# Minibinder mutations against ascorbate-specific PTS system EIIA component

The target is the ascorbate-specific PTS system EIIA component from Actinomycetes.

Target sequence: MTATPDPVPSPELLGTRIAATDWTDAVRAAGQLLVDAGRCTTGYVEAMQDAVRDLGPYMVVAPGVAMPHARPESGVLAPGVAIVTLASPVAFGHAANDPVDLVIAFAAIDKDAHLATLQRIVSLIQDDATLGALRSAPDETTAAAILRDHHDPALNPSRSQQ

Starting binder: SDSEEKEEQDKRDFAKLKVAQEEVVKTVKEKGLNLEETREYIEEEAKKLAKETFLALDIIKMALLRAVLRSQ

The two are predicted to dock like this:
């Protein structure tokens, strides 16, 4: 319904070099950023973890990249995207794309917003140079700058520099 | 506009994904596919779509599976 958000998360929705012992912890780390920013409940974070348990790692969509999400009815309060890089990669159980070191958790209000959010993030996920830079970023300020410089207008053209 | 042309191409590719979601949901429902059969069907459809679009295979597979689960 509303315009899709700018794909560049603010520093409070970024985590760099996060220590996570396993995939459950990695999902929690990204989900907690959404919770702390008022975008979802802790029940939504649990639902994201349940999706991995119940359905397997279908949300691991590129080498090293997981996109956890769940039904909005499980606790989405507002749209949001959180991006976390992991200090050490973790296994989600995906045959081809493990291990994961980049977690992009998102909350979308409904299925149209879900597809729009996916469209917004796809150019980022398929940009190897940007992902490489993110994986090397030492802090959230650097990660935010990398994301601002990534201004592919493919799905939601906006002036990232403005 | 090269930027505008790319945006229009990407919109067309996402429109193809949306159509595929609708067709997969319809087929799973009509044929009464179980989860394993659904995953196999999705794999085949995702491979076709990945050849026709800029979308990566595993992104398509995720989107198609989610559409089926949400329809149930």
């Amino acid at each position: 319904m509303t315009a899709t958000p700018d794909p560049v998360p603010s520093p409070e929705l970024l985590g760099t070099r996060i220590a996570a012992t396993d995939w459950t912890d990695a999902v929690r780390a990204a989900g907690q950023l959404l919770v702390d920013a008022g975008r979802c409940t802790t029940g939504y974070v649990e639902a994201m973890q349940d999706a991995v348990r119940d359905l397997g790692p279908y949300m691991v969509v590129a080498p090293g990249v997981a996109m956890p999400h769940a039904r909005p009815e499980s606790g989405v309060l507002a749209p949001g995207v959180a991006i976390v890089t992991l200090a050490s990669p973790v296994a989600f159980g995906h045959a081809a794309n493990d291990p994961v070191d980049l977690v992009i958790a998102f909350a979308a209000i409904d299925k149209d917003a879900h597809l729009a959010t996916l469209q917004r993030i796809v150019s980022l996920i398929q940009d190897d140079a940007t992902l490489g830079a993110l994986r090397s970023a030492p802090d959230e300020t650097t990660a935010a700058a990398i994301l601002r410089d990534h201004h592919d207008p493919a799905l939601n053209p906006s002036r990232s520099q403005q | 506009s090269d930027s505008e042309e790319k945006e229009e191409q990407d919109k067309r590719d996402f429109a193809k994904l949306k159509v595929a979601q609708e067709e997969v949901v319809k087929t799973v429902k009509e044929k009464g596919l179980n989860l394993e059969e659904t995953r196999e069907y999705i794999e085949e459809e995702a491979k076709k779509l990945a050849k026709e679009t800029f979308l990566a295979l595993d992104i398509i597979k995720m989107a198609l599976l989610r559409a089926v689960l949400r329809s149930q």

Every structure here is predicted, and every change in binding comes from a computational model's judgment of those structures rather than from measurement.

## R39E

Binder R39, in helix 2, hydrogen-bonds to the backbone of target L55. What happens when R39E reverses its charge?

Predicted affinity falls, and the starting design remains the parent. The model cannot place this candidate on the target with confidence. Arginine can donate a hydrogen bond to a backbone carbonyl and glutamate cannot, so the mutation probably removes an anchor.

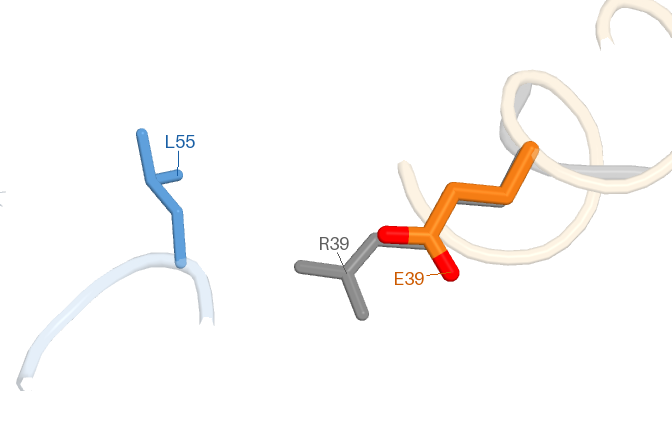
R39E overlaid on the parent's pose near target L55, with the old side chain gray, the new one orange and the target blue. Throughout, dashed lines are the polar contacts of just the one model drawn; the text follows the consensus of the predictions, so the two can differ.

## R70M

In helix 3, binder R70 rests against target P72. How does the uncharged methionine of R70M fare there?

The candidate outperforms the parent in silico and takes its place. M70 keeps the contact with target P72 and adds target R71. A neutral side chain is plausibly a better neighbor for that arginine than another positive charge.

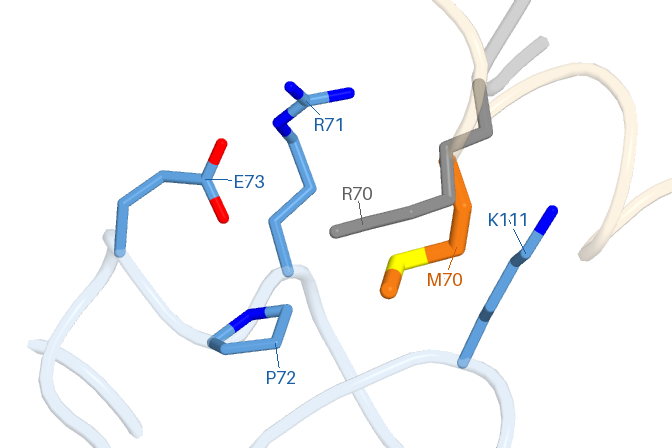
R70M beside target R71, P72, E73 and K111.

## M62I

Binder M62 reaches from helix 3 into a cluster of target Y58, M59, V61, M67 and H69. What comes of M62I, which trades one hydrophobic residue for another?

Predicted affinity falls sharply, so methionine stays. No reliable bound arrangement emerges, which leaves no new contacts to inspect. Isoleucine branches right next to the backbone and may be unable to follow methionine's path into the cluster.

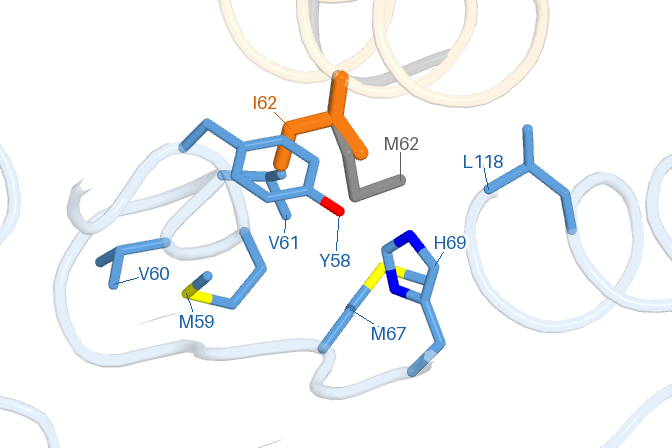
M62I overlaid on the parent's pose among target Y58, M59, V61, M67 and H69.

## D2E

Binder D2, at the start of helix 1, has no consistent contact with the target. Does lengthening it by one carbon, as D2E does, matter?

By the model, this candidate is more likely to bind, and it becomes the parent. E2 finds no lasting partner either, although binder M62 now reaches target L118. Glutamate generally suits helices better than aspartate, but the contacts at position 2 do not explain the gain.

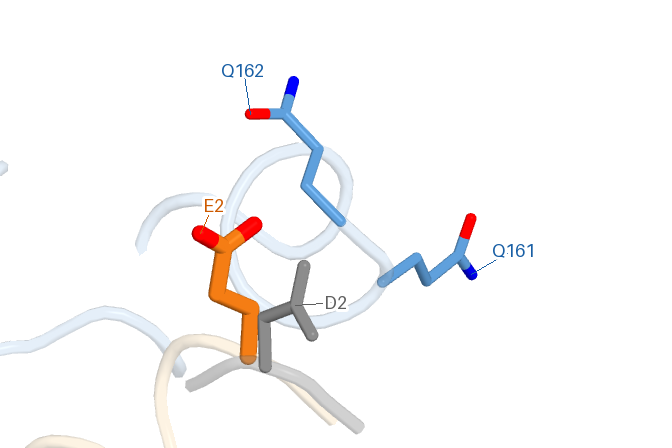
D2E shown with target Q161 and Q162.

## D10L

Farther along helix 1, binder D10 only grazes target Q119 and S123. What does D10L do opposite these polar residues?

Predicted affinity rises, and the mutation is carried forward. L10 settles against both target residues. Polar side chains also have carbon surfaces, which leucine can probably cover without the cost of stripping water from a charge. Its preference for helices may help too.

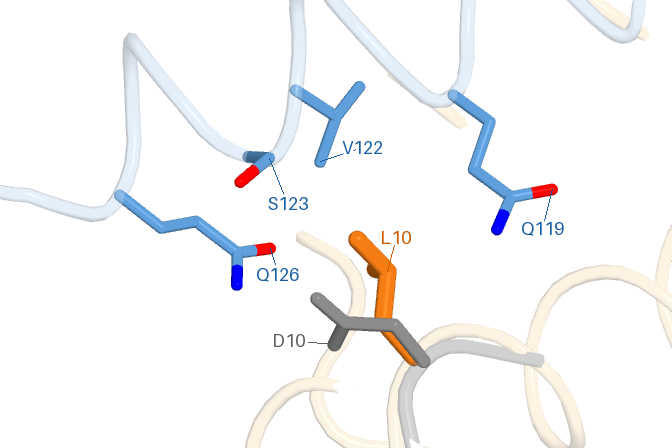
D10L facing target Q119, V122, S123 and Q126.

## K11G

Next door, binder K11 brushes target Q119. What follows when K11G removes the side chain altogether?

The mutation is predicted to be harmless, but with no gain the parent keeps K11. G11 stays at the fringe of target Q119, and elsewhere binder L69 picks up target L55. The lysine seems to contribute little to the interface.

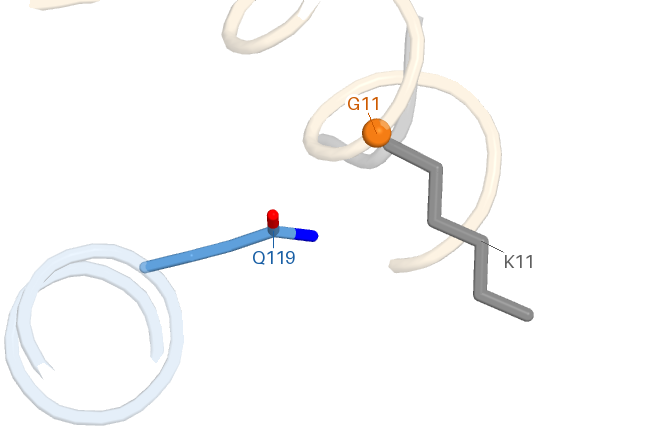
K11G near target Q119.

## M62Y

Binder M62 now touches target Y58, M59, V61, M67, H69 and L118. How does this pocket respond to the aromatic ring of M62Y?

Predicted affinity holds about level, and the parent is unchanged. Y62 gives up target H69, keeps the other neighbors and hydrogen-bonds to the backbone of target M67. Binder K18 also forms a salt bridge with target D112. The pocket apparently has room for a ring, with gains and losses that may cancel.

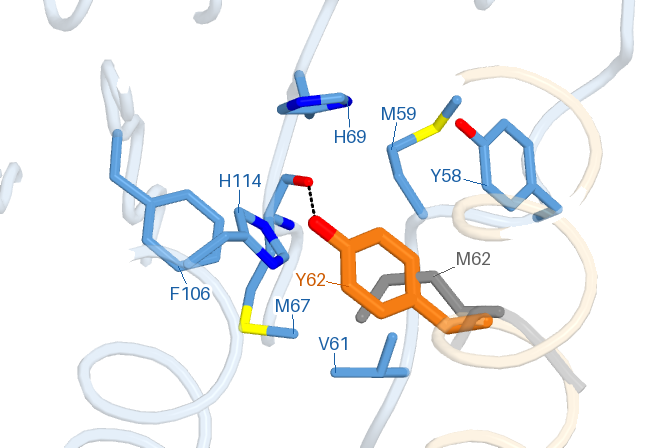
M62Y among target Y58, M59, V61, M67, H69, F106 and H114.

## F14T

Binder F14, in helix 1, lies across target L115, L118, Q119 and V122. What is the effect of shrinking it with F14T?

The candidate underperforms in silico and is set aside. T14 still meets target L115 and Q119 but misses L118 and V122, and binder M62 also loses target L118. Threonine is probably too small to cover this largely hydrophobic face of the target helix.

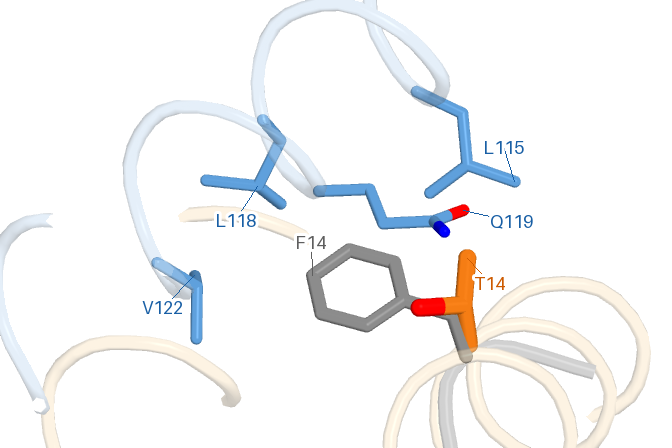
F14T against target L115, L118, Q119 and V122.

## F14E/D58M

While binder F14 covers that helical face, binder D58 in helix 3 touches target V61 and hydrogen-bonds to target N97. What if F14E/D58M adds a charge at the first site and removes one at the second?

This candidate is far less likely to bind, by the model, and neither mutation is kept. Its position on the target is too uncertain to yield contacts. Glutamate may sit badly on the hydrophobic patch, and methionine is a poor substitute in a hydrogen bond, but the two effects cannot be separated here.

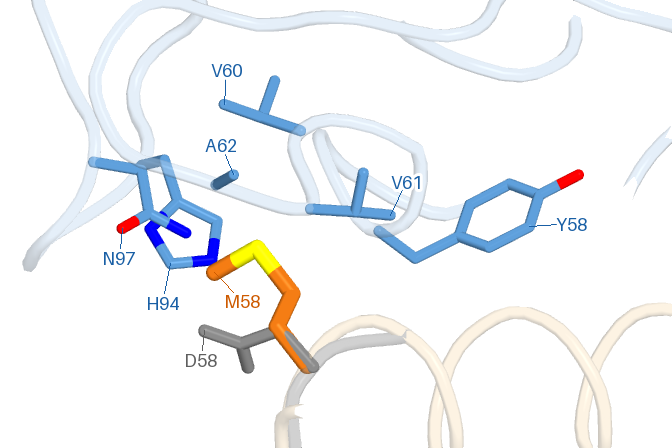
D58M from the double mutant, overlaid on the parent's pose near target Y58, V61, H94 and N97.

## S3I

Near the tip of helix 1, binder S3 makes glancing contact with target P153. Does the larger, nonpolar side chain of S3I change anything?

The candidate performs much like the parent in silico, so serine stays. I3 has no persistent contact with the target, which suggests that this position lies too far out for added hydrophobic surface to count.

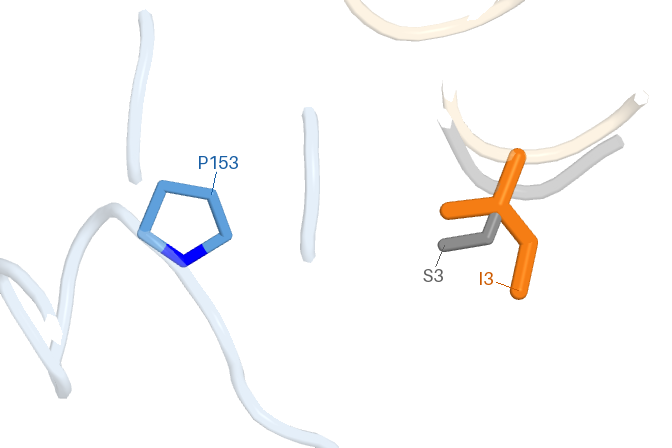
S3I shown with target P153.

## F54Y/R66D

Binder F54, in a loop, skims target Q126, while binder R66 in helix 3 leans on target H69 and H114. What results when F54Y/R66D adds a hydroxyl to one and reverses the charge of the other?

Predicted affinity rises greatly, and both mutations enter the parent. D66 nestles against target Y58, H69 and H114 and hydrogen-bonds to each. Y54 bonds through its backbone to target Q126, as F54 does in the starting design. Binder M70 also leaves target P72 and gains H114.

A short carboxylate plausibly suits this site because tyrosine and histidine can both donate hydrogen bonds to it. Still, neither mutation is tested alone, so the credit belongs to the pair.

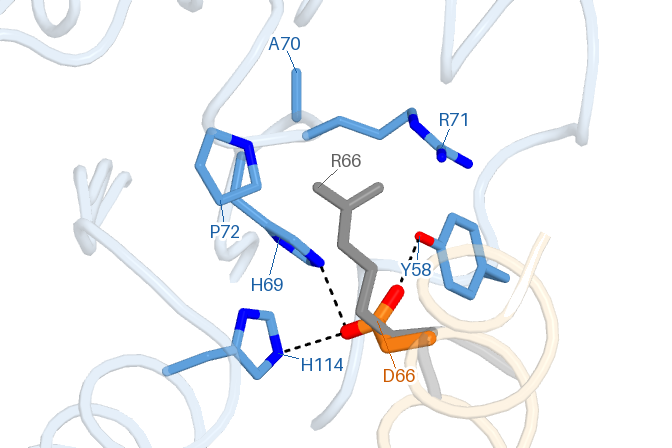
R66D from the double mutant, with target Y58, H69, R71, P72 and H114.

## M70L

Binder M70 now lies against target K111 and H114. Does it matter if M70L puts a branched side chain there?

Predicted affinity barely moves, and the parent retains methionine. L70 touches the same target residues. Together with R70M, this suggests that an uncharged, nonpolar residue matters more than its exact shape near the target's basic side chains.

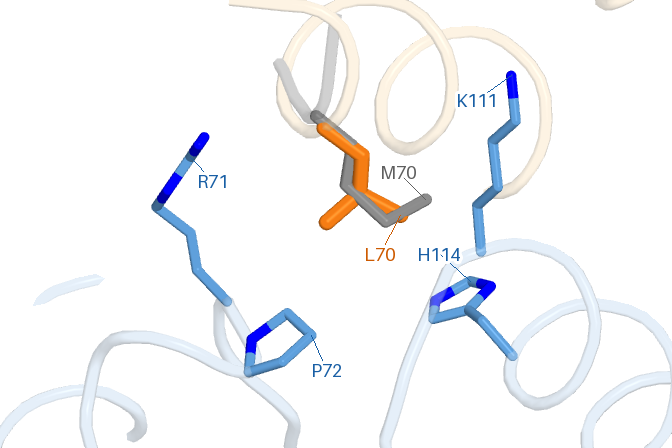
M70L beside target R71, P72, K111 and H114.

## M62Q

Binder M62 still fills the pocket of target Y58, M59, V61, M67, H69 and L118. What about M62Q, similar in length but polar?

By the model, the candidate is about as likely to bind as the parent, which stays in place. Q62 keeps only target Y58, V61 and H69, so fewer contacts need not mean a poorer prediction. Glutamine, like methionine, is unbranched near the backbone, which may be why it is tolerated where isoleucine is not.

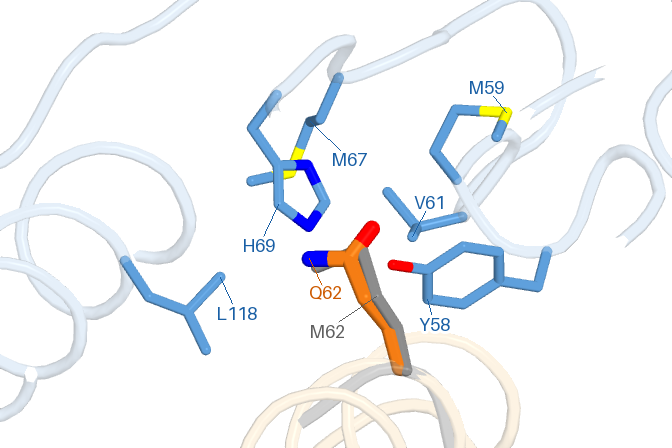
M62Q among target Y58, M59, V61, M67, H69 and L118.

## M62Y on the F54Y/R66D parent

Binder M62 now shares target Y58 and H69 with binder D66, one helical turn away. How does M62Y fare in this setting?

Here the mutation is predicted to be harmful, and it is dropped. As before, Y62 trades target H69 for a hydrogen bond to the backbone of target M67, and binder K18 pairs with target D112. Binder L69 also gains target L55. However, binder D66 no longer sits snugly against target Y58, and binder M70 loses target K111 and H114. The ring probably disturbs contacts that the earlier parent does not rely on.

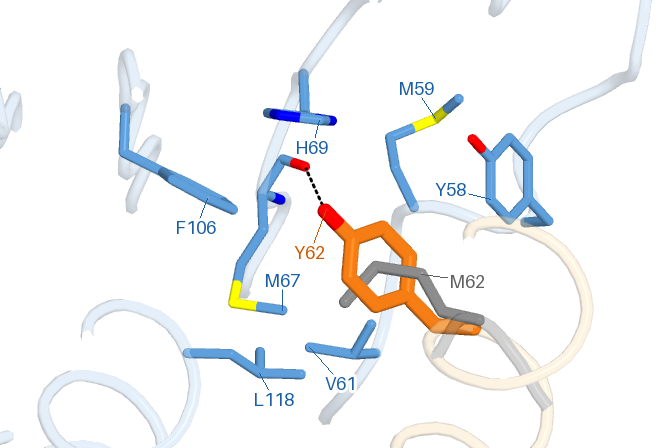
M62Y in the later parent, among target Y58, M59, V61, M67, H69, F106 and L118.

## I59V

Binder I59, in helix 3, touches target V61 and V122. What happens when I59V trims away one carbon?

The change is predicted to be harmless, though it is not carried forward. V59 reaches both target valines, so isoleucine's extra carbon appears dispensable.

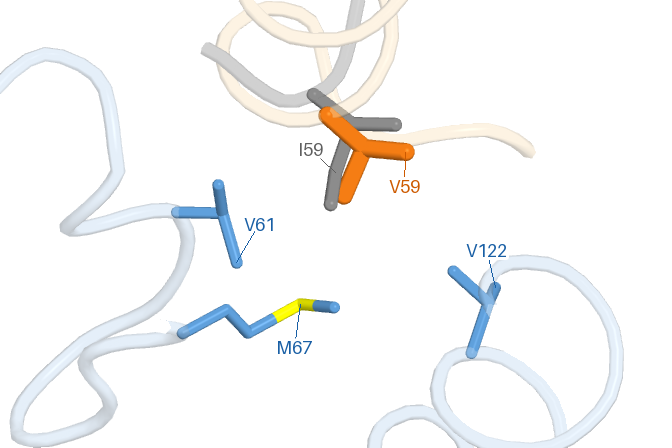
I59V with target V61, M67 and V122.

## F14Q

Binder F14 continues to span target L115, L118, Q119 and V122. How does the flexible amide of F14Q compare with the ring?

Predicted affinity falls, so phenylalanine stays. Q14 holds on to target Q119 alone. Binder L10 loses target Q119, and the backbone bond from binder Y54 to target Q126 disappears. Glutamine has more reach than threonine, but it likely lacks the broad nonpolar surface that seats the binder here.

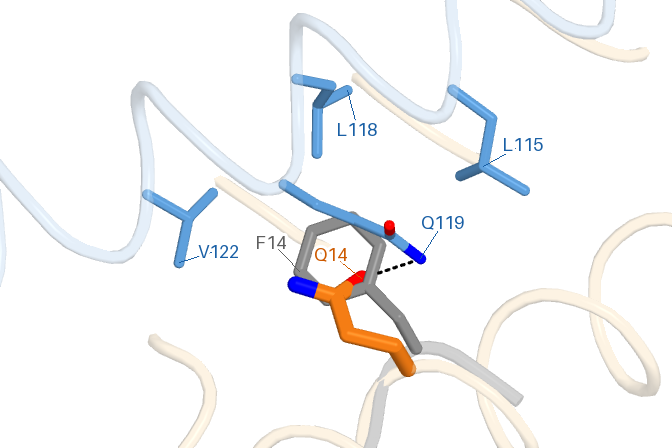
F14Q against target L115, L118, Q119 and V122.

## L55F/A63D

The binder's own L55, in a loop, lightly touches target V122 and Q126, and binder A63 in helix 3 just reaches target L118. What does L55F/A63D do by enlarging both?

The pair underperforms in silico, and the parent stands. Binder F55 presses on target V122 and binder D63 on target L118. Meanwhile, binder L10 loses target Q119 and S123, and binder M62 loses target L118. A charge against leucine may be costly, or the added bulk may displace neighbors, and either mutation could be responsible.

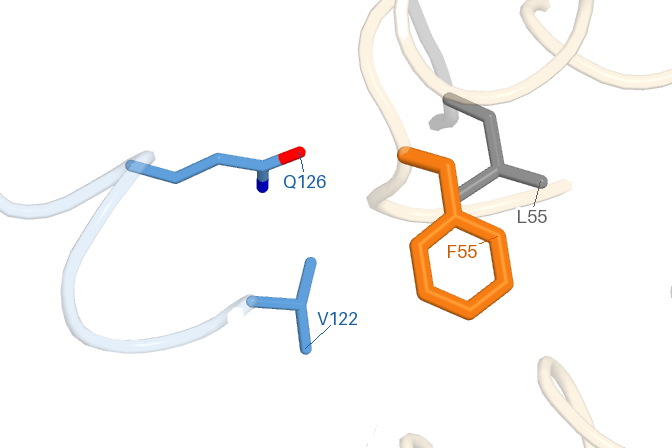
Binder L55F from the double mutant, near target V122 and Q126.

## F14Y

The ring of binder F14 contacts target L115, L118, Q119 and V122. What if F14Y keeps that ring and adds a hydroxyl?

The model finds this candidate less likely to bind, and F14 is retained. Y14 touches target L115 and Q119 and hydrogen-bonds to the L115 backbone, but it loses target L118 and V122. Binder L10 also loses target Q119, and binder M62 loses target L118. Satisfying the hydroxyl may draw the ring off the hydrophobic patch, costing more than the new bond returns.

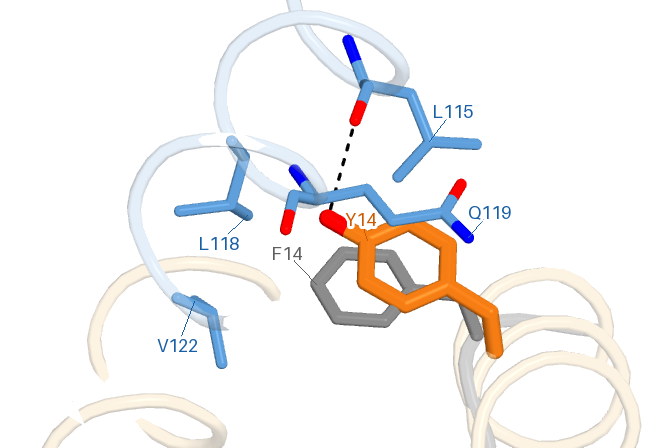
F14Y against target L115, L118, Q119 and V122.

## What this target wants from a binder

The best design overall carries D2E/D10L/F54Y/R66D/R70M. It far outperforms the start in silico, and its interface is predicted with confidence.

Final binder: SESEEKEEQLKRDFAKLKVAQEEVVKTVKEKGLNLEETREYIEEEAKKLAKETYLALDIIKMALLDAVLMSQ

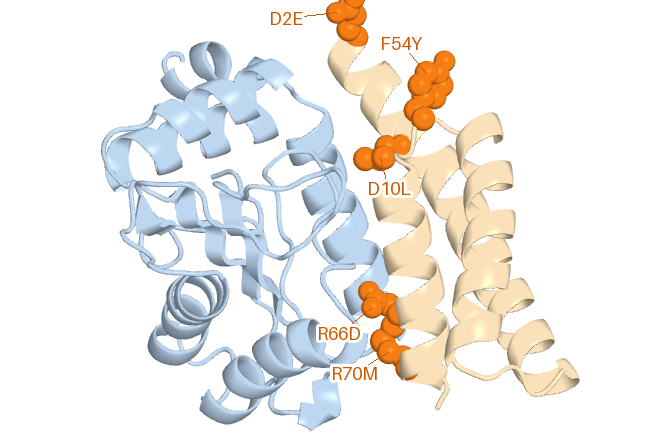
The final complex, with the target pale blue, the binder pale orange and the side chains that differ from the start as orange spheres.

The predictions favor a hydrophobic center built from binder helices 1 and 3. Position 14 prefers phenylalanine, since threonine, glutamine and tyrosine all surrender target L118 and V122. Leucine at 10 extends the covered surface over target Q119 and S123, and either isoleucine or valine serves at 59. At binder position 62, a long, flexible side chain does best, whether methionine or glutamine, while tolerance of tyrosine depends on the surrounding design.

Around that center, the predictions favor specific polar partners. Binder R39 bonds to the backbone of target L55, and binder D66, introduced together with Y54, engages target Y58, H69 and H114. Binder E7 and D58 bond to target S123 and N97 respectively, though neither is tested alone. Binder position 70 does well with methionine or leucine, and glutamate is favored at 2 for reasons the contacts leave open.

By the model, the things to avoid in the binder are a negative charge at 39, isoleucine at 62, arginine at 70, the pairs F14E/D58M and L55F/A63D, and polar replacements for F14, even one that adds a hydrogen bond.